Antibody Fv variants against a methylated-DNA-[protein]-cysteine S-methyltransferase DNA binding domain-containing protein

Sequence of the target, from Gammaproteobacteria (its residues carry no prefix): MALIQTFNRKDVGKLNKRERIWQAVSRIPRGKVATYGQVARLAGLPGYARYVGYTMKMLPSGSKMPWFRVVNSQGQLSFPKHSEQYRAQQEKLEAEGVVFSEGKFCLQAYQWVID

Starting Fv (H: for heavy and L: for light, each chain numbered sequentially): VH: QVQLQQSGPRLVRPSQTLSLTCAISGDSVTNDFDGWSWIRQSPSRGLEWLGRTIYIDGWVNDYAVSVKSRITVNPDTSRNQFTLQLNSVTPEDTALYYCARSKLPGIGFDIWGQGTLVTVSS VL: QSALTQPASVSGSPGQSITISCTGTSSDIGGSNYVSWYQQHPDKAPKVLLYEVSKRPSGVSSRFSGSKSGNTASLTISGLQAEDQADYHCSSTAGWPTIVFGGGTKLTVL

A model of the two together, with the target as the first chain:
């Protein structure tokens, strides 16, 4: 256990930027959201909000990564309103209890707060 | 018109570091979402992507698993170029090396350098 | 490394249509929108023919078309011409950001 954790910690310390973002996104709780900038800061990459968006866009079909919990700072989805991706993201967030009005939701109510 | 011009040694001894340079004209190495890759070609393995550097909010490097422990791809903004360093080479690293540009998010390599045949032998 | 599977060679006569297949898995072909095709003449660097499965860059003939079904991508060359004799390579992402290539296909124009 301790020997395995020691090797794992050393390996985790060598995660590339993409892997750190994925780790950060995977930790967003059900029913909560995080902004692209918040994910970037959590991954130790302040200022990498555009790269966070890119890594979410590049996920393969059927990914189990909770990409849909990552939103912009306006409490809106970043996909075009009539796109399939917009519909999919909204449906997944609604299934987790996020309430939308006019394509927006209250970011303050759902944003993940890390103590 | 974007062009990539390669340079570097053609013979490298085993255990040494292979270093190649790709000079860019008609584009900038810092152009957002342009990927700058090294790809090699050999009769036994065909085309093989080795790694890439890109500027998105900052420099982001990605490397093929097969060479990840030995490779570095470095941008050089002052010379508008990028380099390959491949450490601890063996004869299995003998190949024709290309640099190439891709437009992200797509993975199309739309501009290629002329190629550099590198032989690894004693 | 994990390669996409292409036939080693194909042949056709001038004016015919031919298709070159590129088969992978759900993680590199099936789930990817980033399949590309390259033409390579002897002693030349590869040249992109198609990207994102079926898109043609400016200056590439409409005789080249691409498609994907399941885990197989296809390059179709219609109206085969002598200058189409070359090697053809496919590529895709393999669990982004990794890029993989097929083994290549030698096209002979008879």
């Amino acid at each position: 256990m301790a020997l395995i954790q020691t090797f794992n910690r050393k390996d985790v310390g060598k995660l590339n930027k993409r892997e750190r973002i994925w780790q950060a996104v995977s930790r967003i709780p059900r029913g909560k959201v995080a902004t692209y900038g918040q994910v970037a800061r959590l991954a130790g990459l302040p200022g990498y909000a555009r790269y966070v968006g890119y890594t979410m866009k590049m996920l393969p079909s059927g990914s189990k990564m909770p990409w849909f919990r990552v939103v912009n700072s306006q409490g809106q989805l970043s996909f075009p309103k009539h796109s399939e991706q917009y519909r999919a993201q909204q449906e997944k967030l609604e299934a987790e209890g996020v309430v939308f009005s006019e394509g927006k939701f209250c970011l303050q109510a759902y944003q993940w707060v890390i103590d | 018109q974007v062009q990539l011009q390669q340079s570097g040694p053609r013979l490298v001894r085993p255990s040494q570091t292979l270093s190649l340079t790709c000079a860019i004209s008609g584009d900038s190495v810092t152009n957002d979402f342009d990927g700058w890759s090294w790809i090699r070609q050999s009769p036994s393995r065909g085309l093989e992507w080795l790694g890439r550097t890109i500027y998105i909010d900052g420099w982001v490097n990605d490397y093929a698993v097969s060479v990840k422990s030995r490779i570095t791809v470095n941008p050089d903004t002052s010379r508008n170029q990028f380099t390959l360093q491949l450490n601890s080479v063996t004869p299995e690293d003998t190949a024709l090396y290309y640099c190439a540009r891709s437009k992200l998010p797509g993975i199309g390599f739309d501009i290629w350098g002329q190629g550099t045949l590198v032989t690894v032998s004693s | 490394q994990s390669a996409l599977t292409q036939p080693a060679s194909v042949s056709g006569s001038p004016g015919q249509s031919i298709t070159i297949s590129c088969t992978g898995t759900s993680s590199d072909i099936g789930g990817s929108n980033y399949v590309s095709w390259y033409q390579q003449h002897p002693d030349k660097a590869p040249k992109v023919l198609l990207y994102e499965v079926s898109k043609r860059p400016s200056g590439v003939s409409s005789r080249f078309s691409g498609s994907k079904s399941g885990n197989t991508a296809s390059l179709t060359i219609s109206g085969l011409q002598a200058e189409d004799q070359a090697d053809y390579h496919c590529s895709s992402t393999a669990g982004w950001p990794t890029i993989v290539f097929g083994g290549g296909t030698k096209l002979t124009v008879l």

Nothing here was measured; every structure and every effect on binding is a computed prediction.

1. The first trial was H:D57P, in CDR-H2. The aspartate lay against target Y48 and R50, formed a salt bridge with R50, and hydrogen-bonded to the backbone of R50 and Y51. The predicted effect was weaker binding, so the starting design remained the current lead. The variant could not be placed reliably on the target. Proline lacks the carboxylate that made those polar contacts, and it may also have distorted the loop.

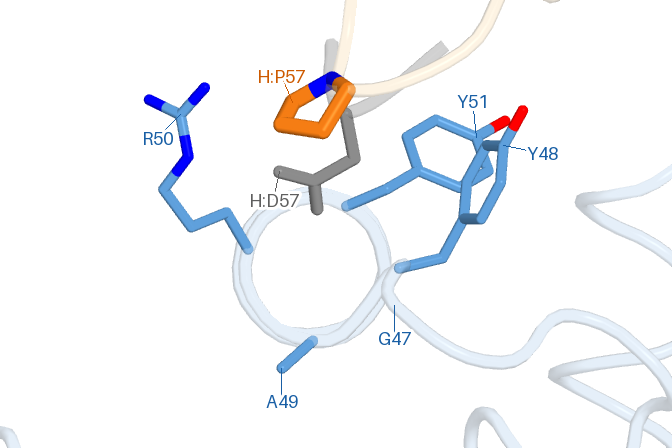
H:D57P overlaid on the starting pose, with the old side chain in gray, the new one in orange and target G47 to Y51 in blue. Only one of the repeated predictions is pictured each time, with dashes for its possible hydrogen bonds; the text counts only contacts that most of the models share.

2. L:G31F replaced a CDR-L1 glycine that only grazed target P60 and S61. When it was introduced into the current lead, predicted binding weakened, and the glycine was kept. No dependable pose emerged. A phenyl ring may have been too bulky here, or the loop may have needed glycine's backbone freedom.

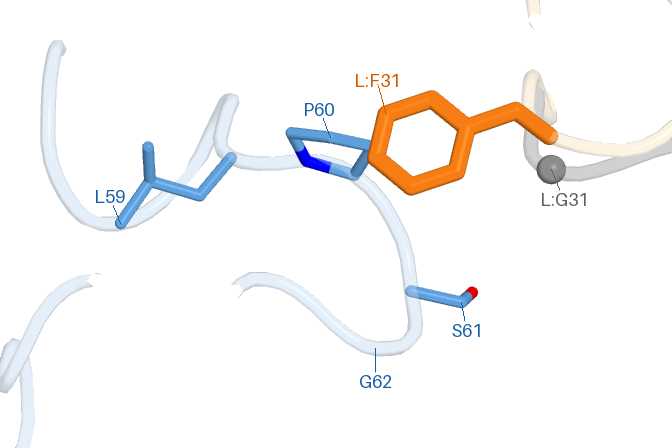
L:G31F overlaid on the starting pose, beside target L59, P60, S61 and G62.

3. L:S32Y changed the next CDR-L1 residue, a serine with no consistent target contact. The computed verdict was a greatly improved binder, which became the current lead. The tyrosine rested on P60 in a target loop. Aromatic rings stack well against proline, and this added contact probably explained the gain.

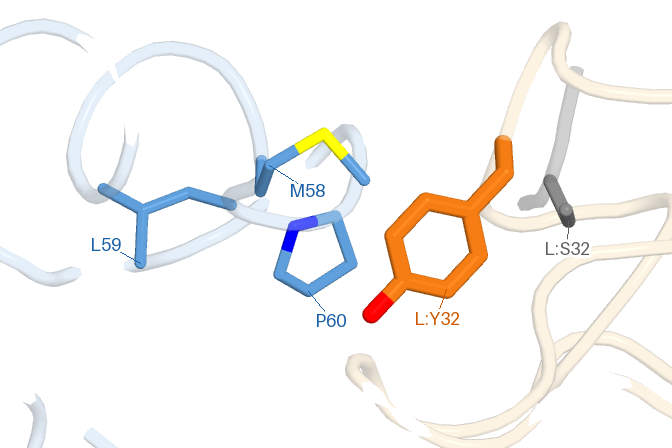
L:S32Y with target M58, L59 and P60.

4. L:W96N replaced a CDR-L3 tryptophan that touched target R18, Y54, T55 and M58. Swapped into the current lead, it made little difference to predicted binding and was not retained. The asparagine contacted target W22 and made a backbone hydrogen bond to R18. Either these compensated for the lost ring, or the tryptophan had contributed less than its size suggested.

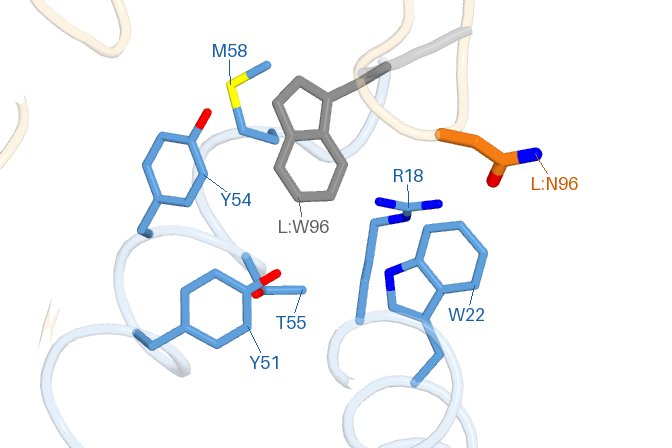
L:W96N among target R18, W22, Y54, T55 and M58.

5. H:I56V shortened a CDR-H2 isoleucine that sat against R50, Y51 and Y54 on a target helix. With valine in place, the Fv was predicted to bind far worse, and the current lead stood. Modelling gave no trustworthy pose. So large a penalty for one carbon suggested that close hydrophobic fit mattered here.

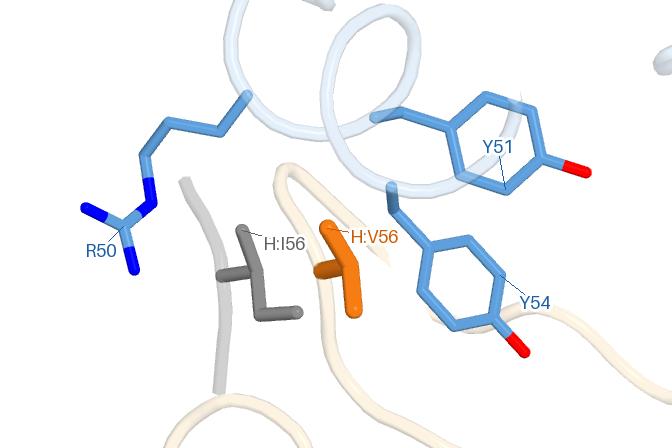
H:I56V with target R50, Y51 and Y54.

6. H:D57G/H:V60H altered two CDR-H2 residues. The aspartate touched target G47, Y48 and R50, paired with the charge of R50, and hydrogen-bonded to the backbone of A49 to Y51; the valine touched Y51. The expected effect was much weaker binding, and the pair was set aside. No reliable complex was obtained. Loss of the carboxylate was a plausible cause, as in trial 1, but this trial did not separate the substitutions.

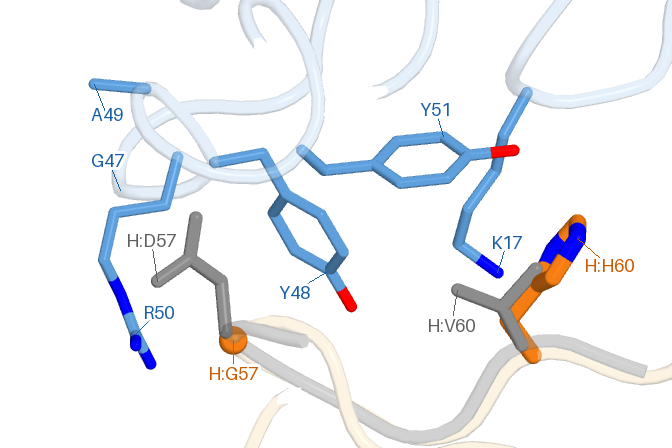
H:D57G/H:V60H overlaid on the earlier pose, with target K17 and G47 to Y51.

7. H:I54F replaced a CDR-H2 isoleucine in marginal contact with target Y54. On its introduction, predicted binding improved, and the variant became the current lead. The phenylalanine met both target Y51 and Y54, probably giving better packing through aromatic contact. Elsewhere, H:P105 reached target M58 and L:Y34 hydrogen-bonded to the K57 backbone, while H:F33 lost touch with target Y54.

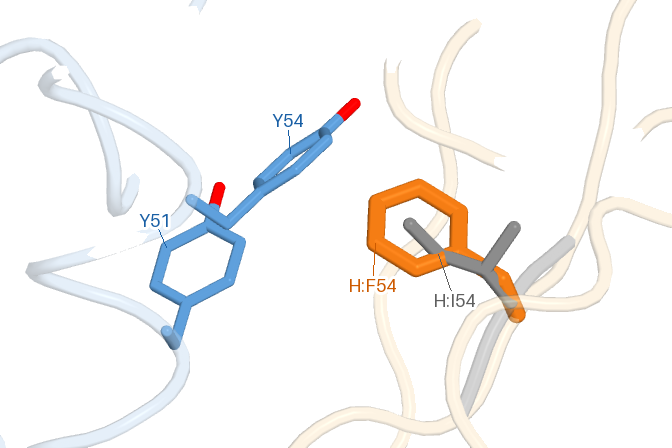
H:I54F with target Y51 and Y54.

8. H:V60H was next made alone, at the valine that touched target Y51. The modelled verdict was an improved binder, and it took over as the current lead. The histidine kept Y51 and also reached target K17 and Y48, so its larger, polar ring probably covered more of this patch. This pointed to H:D57G as the liability in trial 6, although the background had since changed. L:G31 also gained a backbone hydrogen bond to target S61.

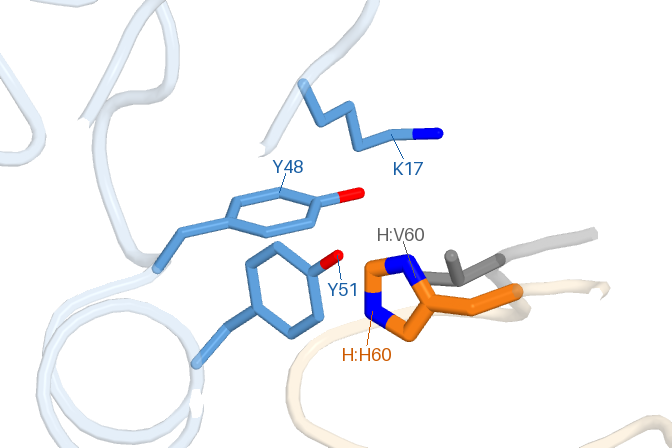
H:V60H with target K17, Y48 and Y51.

9. L:W96G removed the side chain that now touched target R18, W22, Y54, T55 and M58. In the current lead, the swap left predicted binding about the same and was not carried forward. The glycine merely brushed M58. Together with trial 4, this implied that the tryptophan's broad contact brought little net benefit.

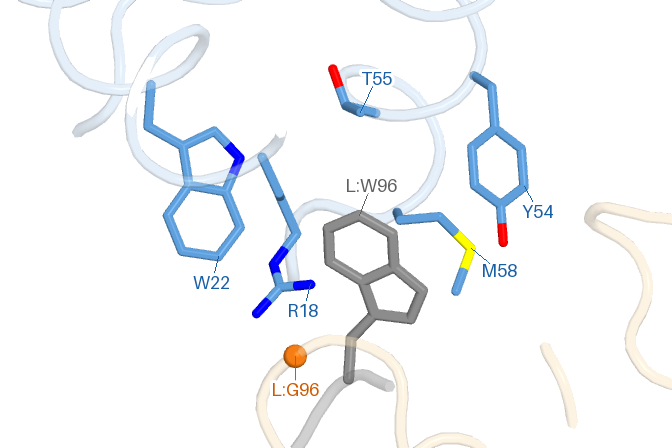
L:W96G among target R18, W22, Y54, T55 and M58.

10. H:F54T exchanged the ring lying against target Y51 and Y54 for threonine. With this substitution, the Fv was expected to bind far worse, and phenylalanine stayed. The variant had no well-defined pose. A short, polar side chain presumably could not replace the ring's packing against the tyrosines.

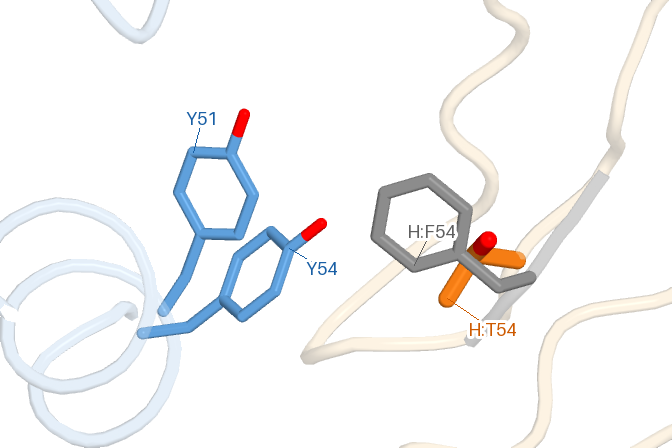
H:F54T overlaid on the earlier pose, with target Y51 and Y54.

11. L:W96N/L:P97D changed the tryptophan touching target R18, W22, Y54, T55 and M58, and the adjacent proline touching R18. The predicted effect was stronger binding, and both substitutions entered the current lead. L:N96 only skimmed R18, whereas L:D97 lay against R18 and M58 and formed a salt bridge with R18. That charge pair was the likeliest explanation, since L:W96N had been neutral in an earlier background, but L:P97D was never tried alone.

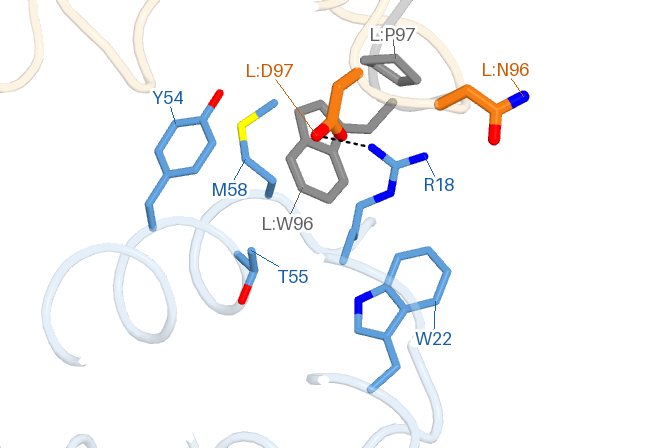
L:W96N/L:P97D among target R18, W22, Y54, T55 and M58.

12. H:P105D replaced a CDR-H3 proline resting on target Y54 and K57. When it was introduced, computed binding was essentially unchanged, and the proline was kept. The aspartate scarcely reached K57 and formed no salt bridge, while L:Y34 lost its hydrogen bond to the K57 backbone. Simply placing an acid near a lysine was apparently not enough, though the contacts did not explain why the losses were tolerated.

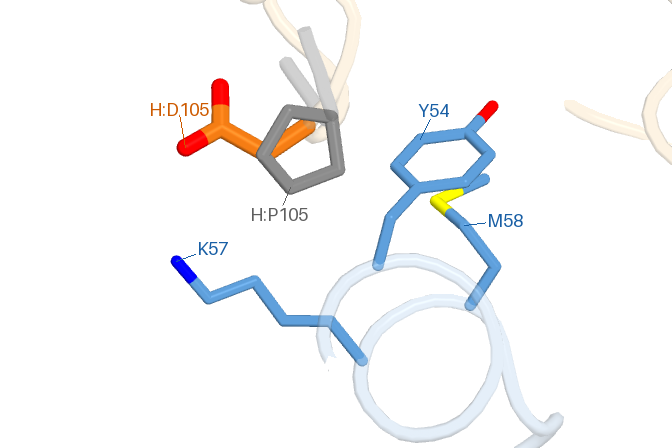
H:P105D with target Y54, K57 and M58.

13. H:I56F put an aromatic ring in place of the isoleucine contacting target R50, Y51 and Y54. The predicted verdict was a severely impaired binder, and the current lead was unchanged. No credible pose was found. Since the smaller valine had also fared badly, the site seemed to favor isoleucine's particular shape over hydrophobicity alone.

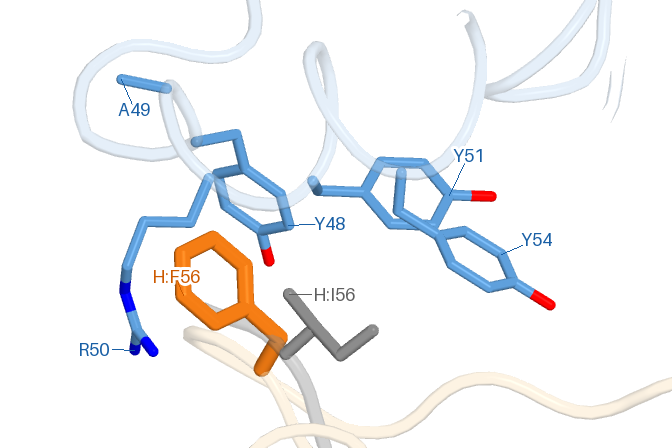
H:I56F overlaid on the earlier pose, with target Y48 to Y51 and Y54.

14. H:D32Y/L:Y32F changed the CDR-H1 aspartate salt-bridged to target R50 and the CDR-L1 tyrosine resting on target P60. Swapped into the current lead, the pair sharply impaired predicted binding and was dropped. The binding geometry was left uncertain. Losing the salt bridge, adding bulk at H:32 or removing the hydroxyl at L:32 could each have contributed, as neither substitution was isolated.

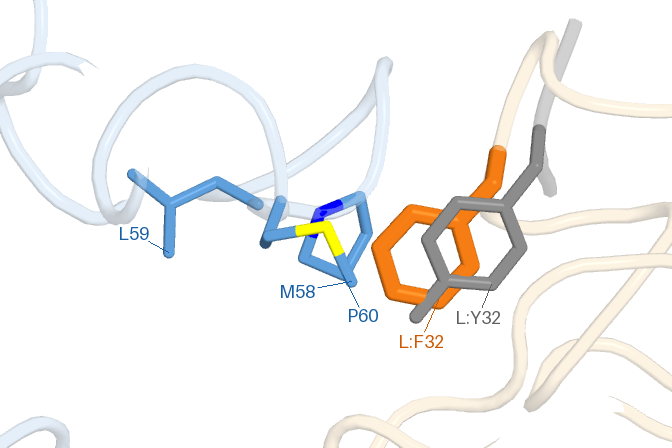
L:Y32F with target M58, L59 and P60.

15. H:I56G/H:L104W replaced the isoleucine against target R50, Y51 and Y54, and a CDR-H3 leucine against target Y54. With both in place, the Fv was predicted to bind worse, and neither was kept. The glycine hardly touched Y51, while the tryptophan spanned target Y54, K57 and M58. H:F33 picked up target R50, Y51 and Y54, and H:P105 lost Y54 and K57. This repacking may have partly offset the missing isoleucine, which would fit a milder penalty than in trials 5 and 13.

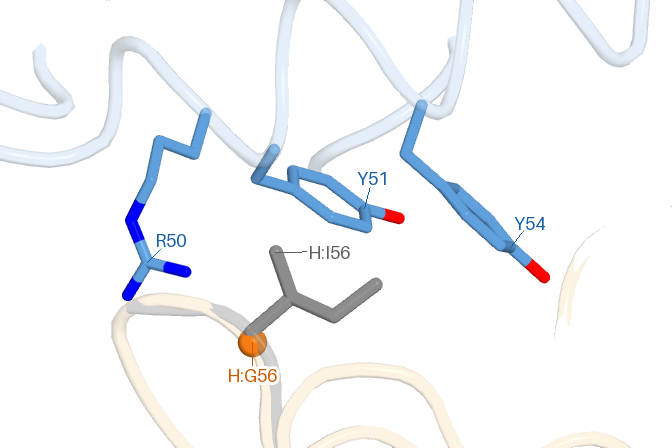
H:I56G with target R50, Y51 and Y54.

16. H:F54Y added a hydroxyl to the ring contacting target Y51 and Y54. Binding was predicted to be neither appreciably stronger nor weaker, and phenylalanine was retained. The new tyrosine still met target Y54 but no longer Y51, suggesting that an aromatic ring against target Y54 was the main requirement.

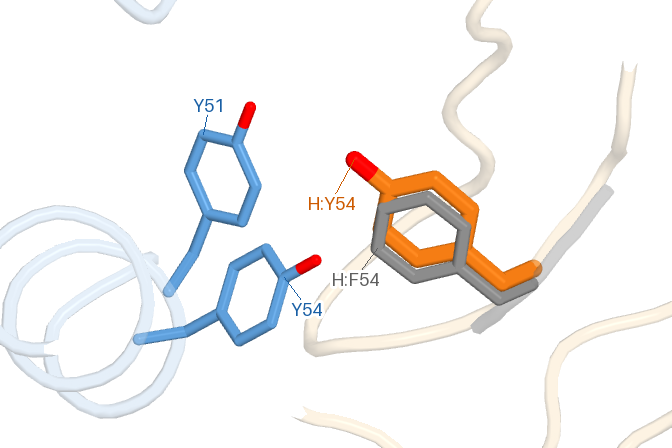
H:F54Y with target Y51 and Y54.

The best design overall came from trial 11. It carried H:I54F/H:V60H/L:S32Y/L:W96N/L:P97D, had a confidently modelled interface, and was predicted to bind far better than the starting Fv.

Its sequence: VH: QVQLQQSGPRLVRPSQTLSLTCAISGDSVTNDFDGWSWIRQSPSRGLEWLGRTFYIDGWHNDYAVSVKSRITVNPDTSRNQFTLQLNSVTPEDTALYYCARSKLPGIGFDIWGQGTLVTVSS VL: QSALTQPASVSGSPGQSITISCTGTSSDIGGYNYVSWYQQHPDKAPKVLLYEVSKRPSGVSSRFSGSKSGNTASLTISGLQAEDQADYHCSSTAGNDTIVFGGGTKLTVL

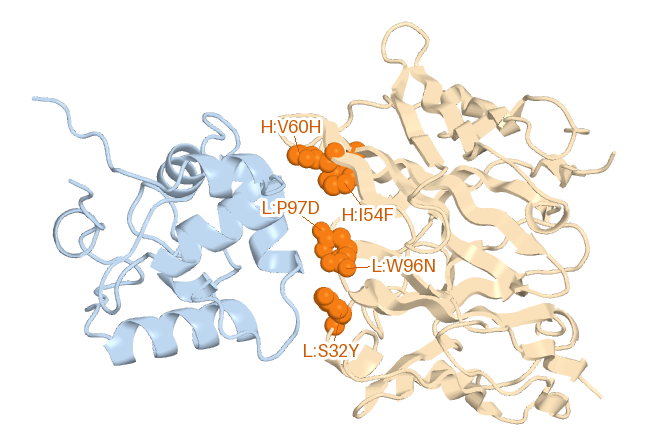
The whole final complex, with the target in pale blue, the Fv in pale orange and side chains that differ from the start as orange spheres.

Against this target, the predictions favored an interface built on CDR-H2 and the helix bearing target R50, Y51 and Y54. The preferred residues were an aromatic at H:54, isoleucine at H:56, aspartate at H:57 to engage R50 and the nearby backbone, and histidine over valine at H:60. Around this core, the best design paired acids with target arginines: H:D32 with R50, and L:D97 and the framework residue H:D62 with R18, although none of these three was varied alone. At the target's P60 and S61 loop, the predictions favored tyrosine at L:32 and glycine at L:31.

Position L:96 tolerated much smaller residues than tryptophan, and an acid at H:105 brought no predicted gain. The changes to avoid, by these predictions, were resizing H:I56, removing the H:D57 carboxylate, putting a small polar residue at H:54, placing a bulky ring at L:31, and combining H:D32Y with L:Y32F.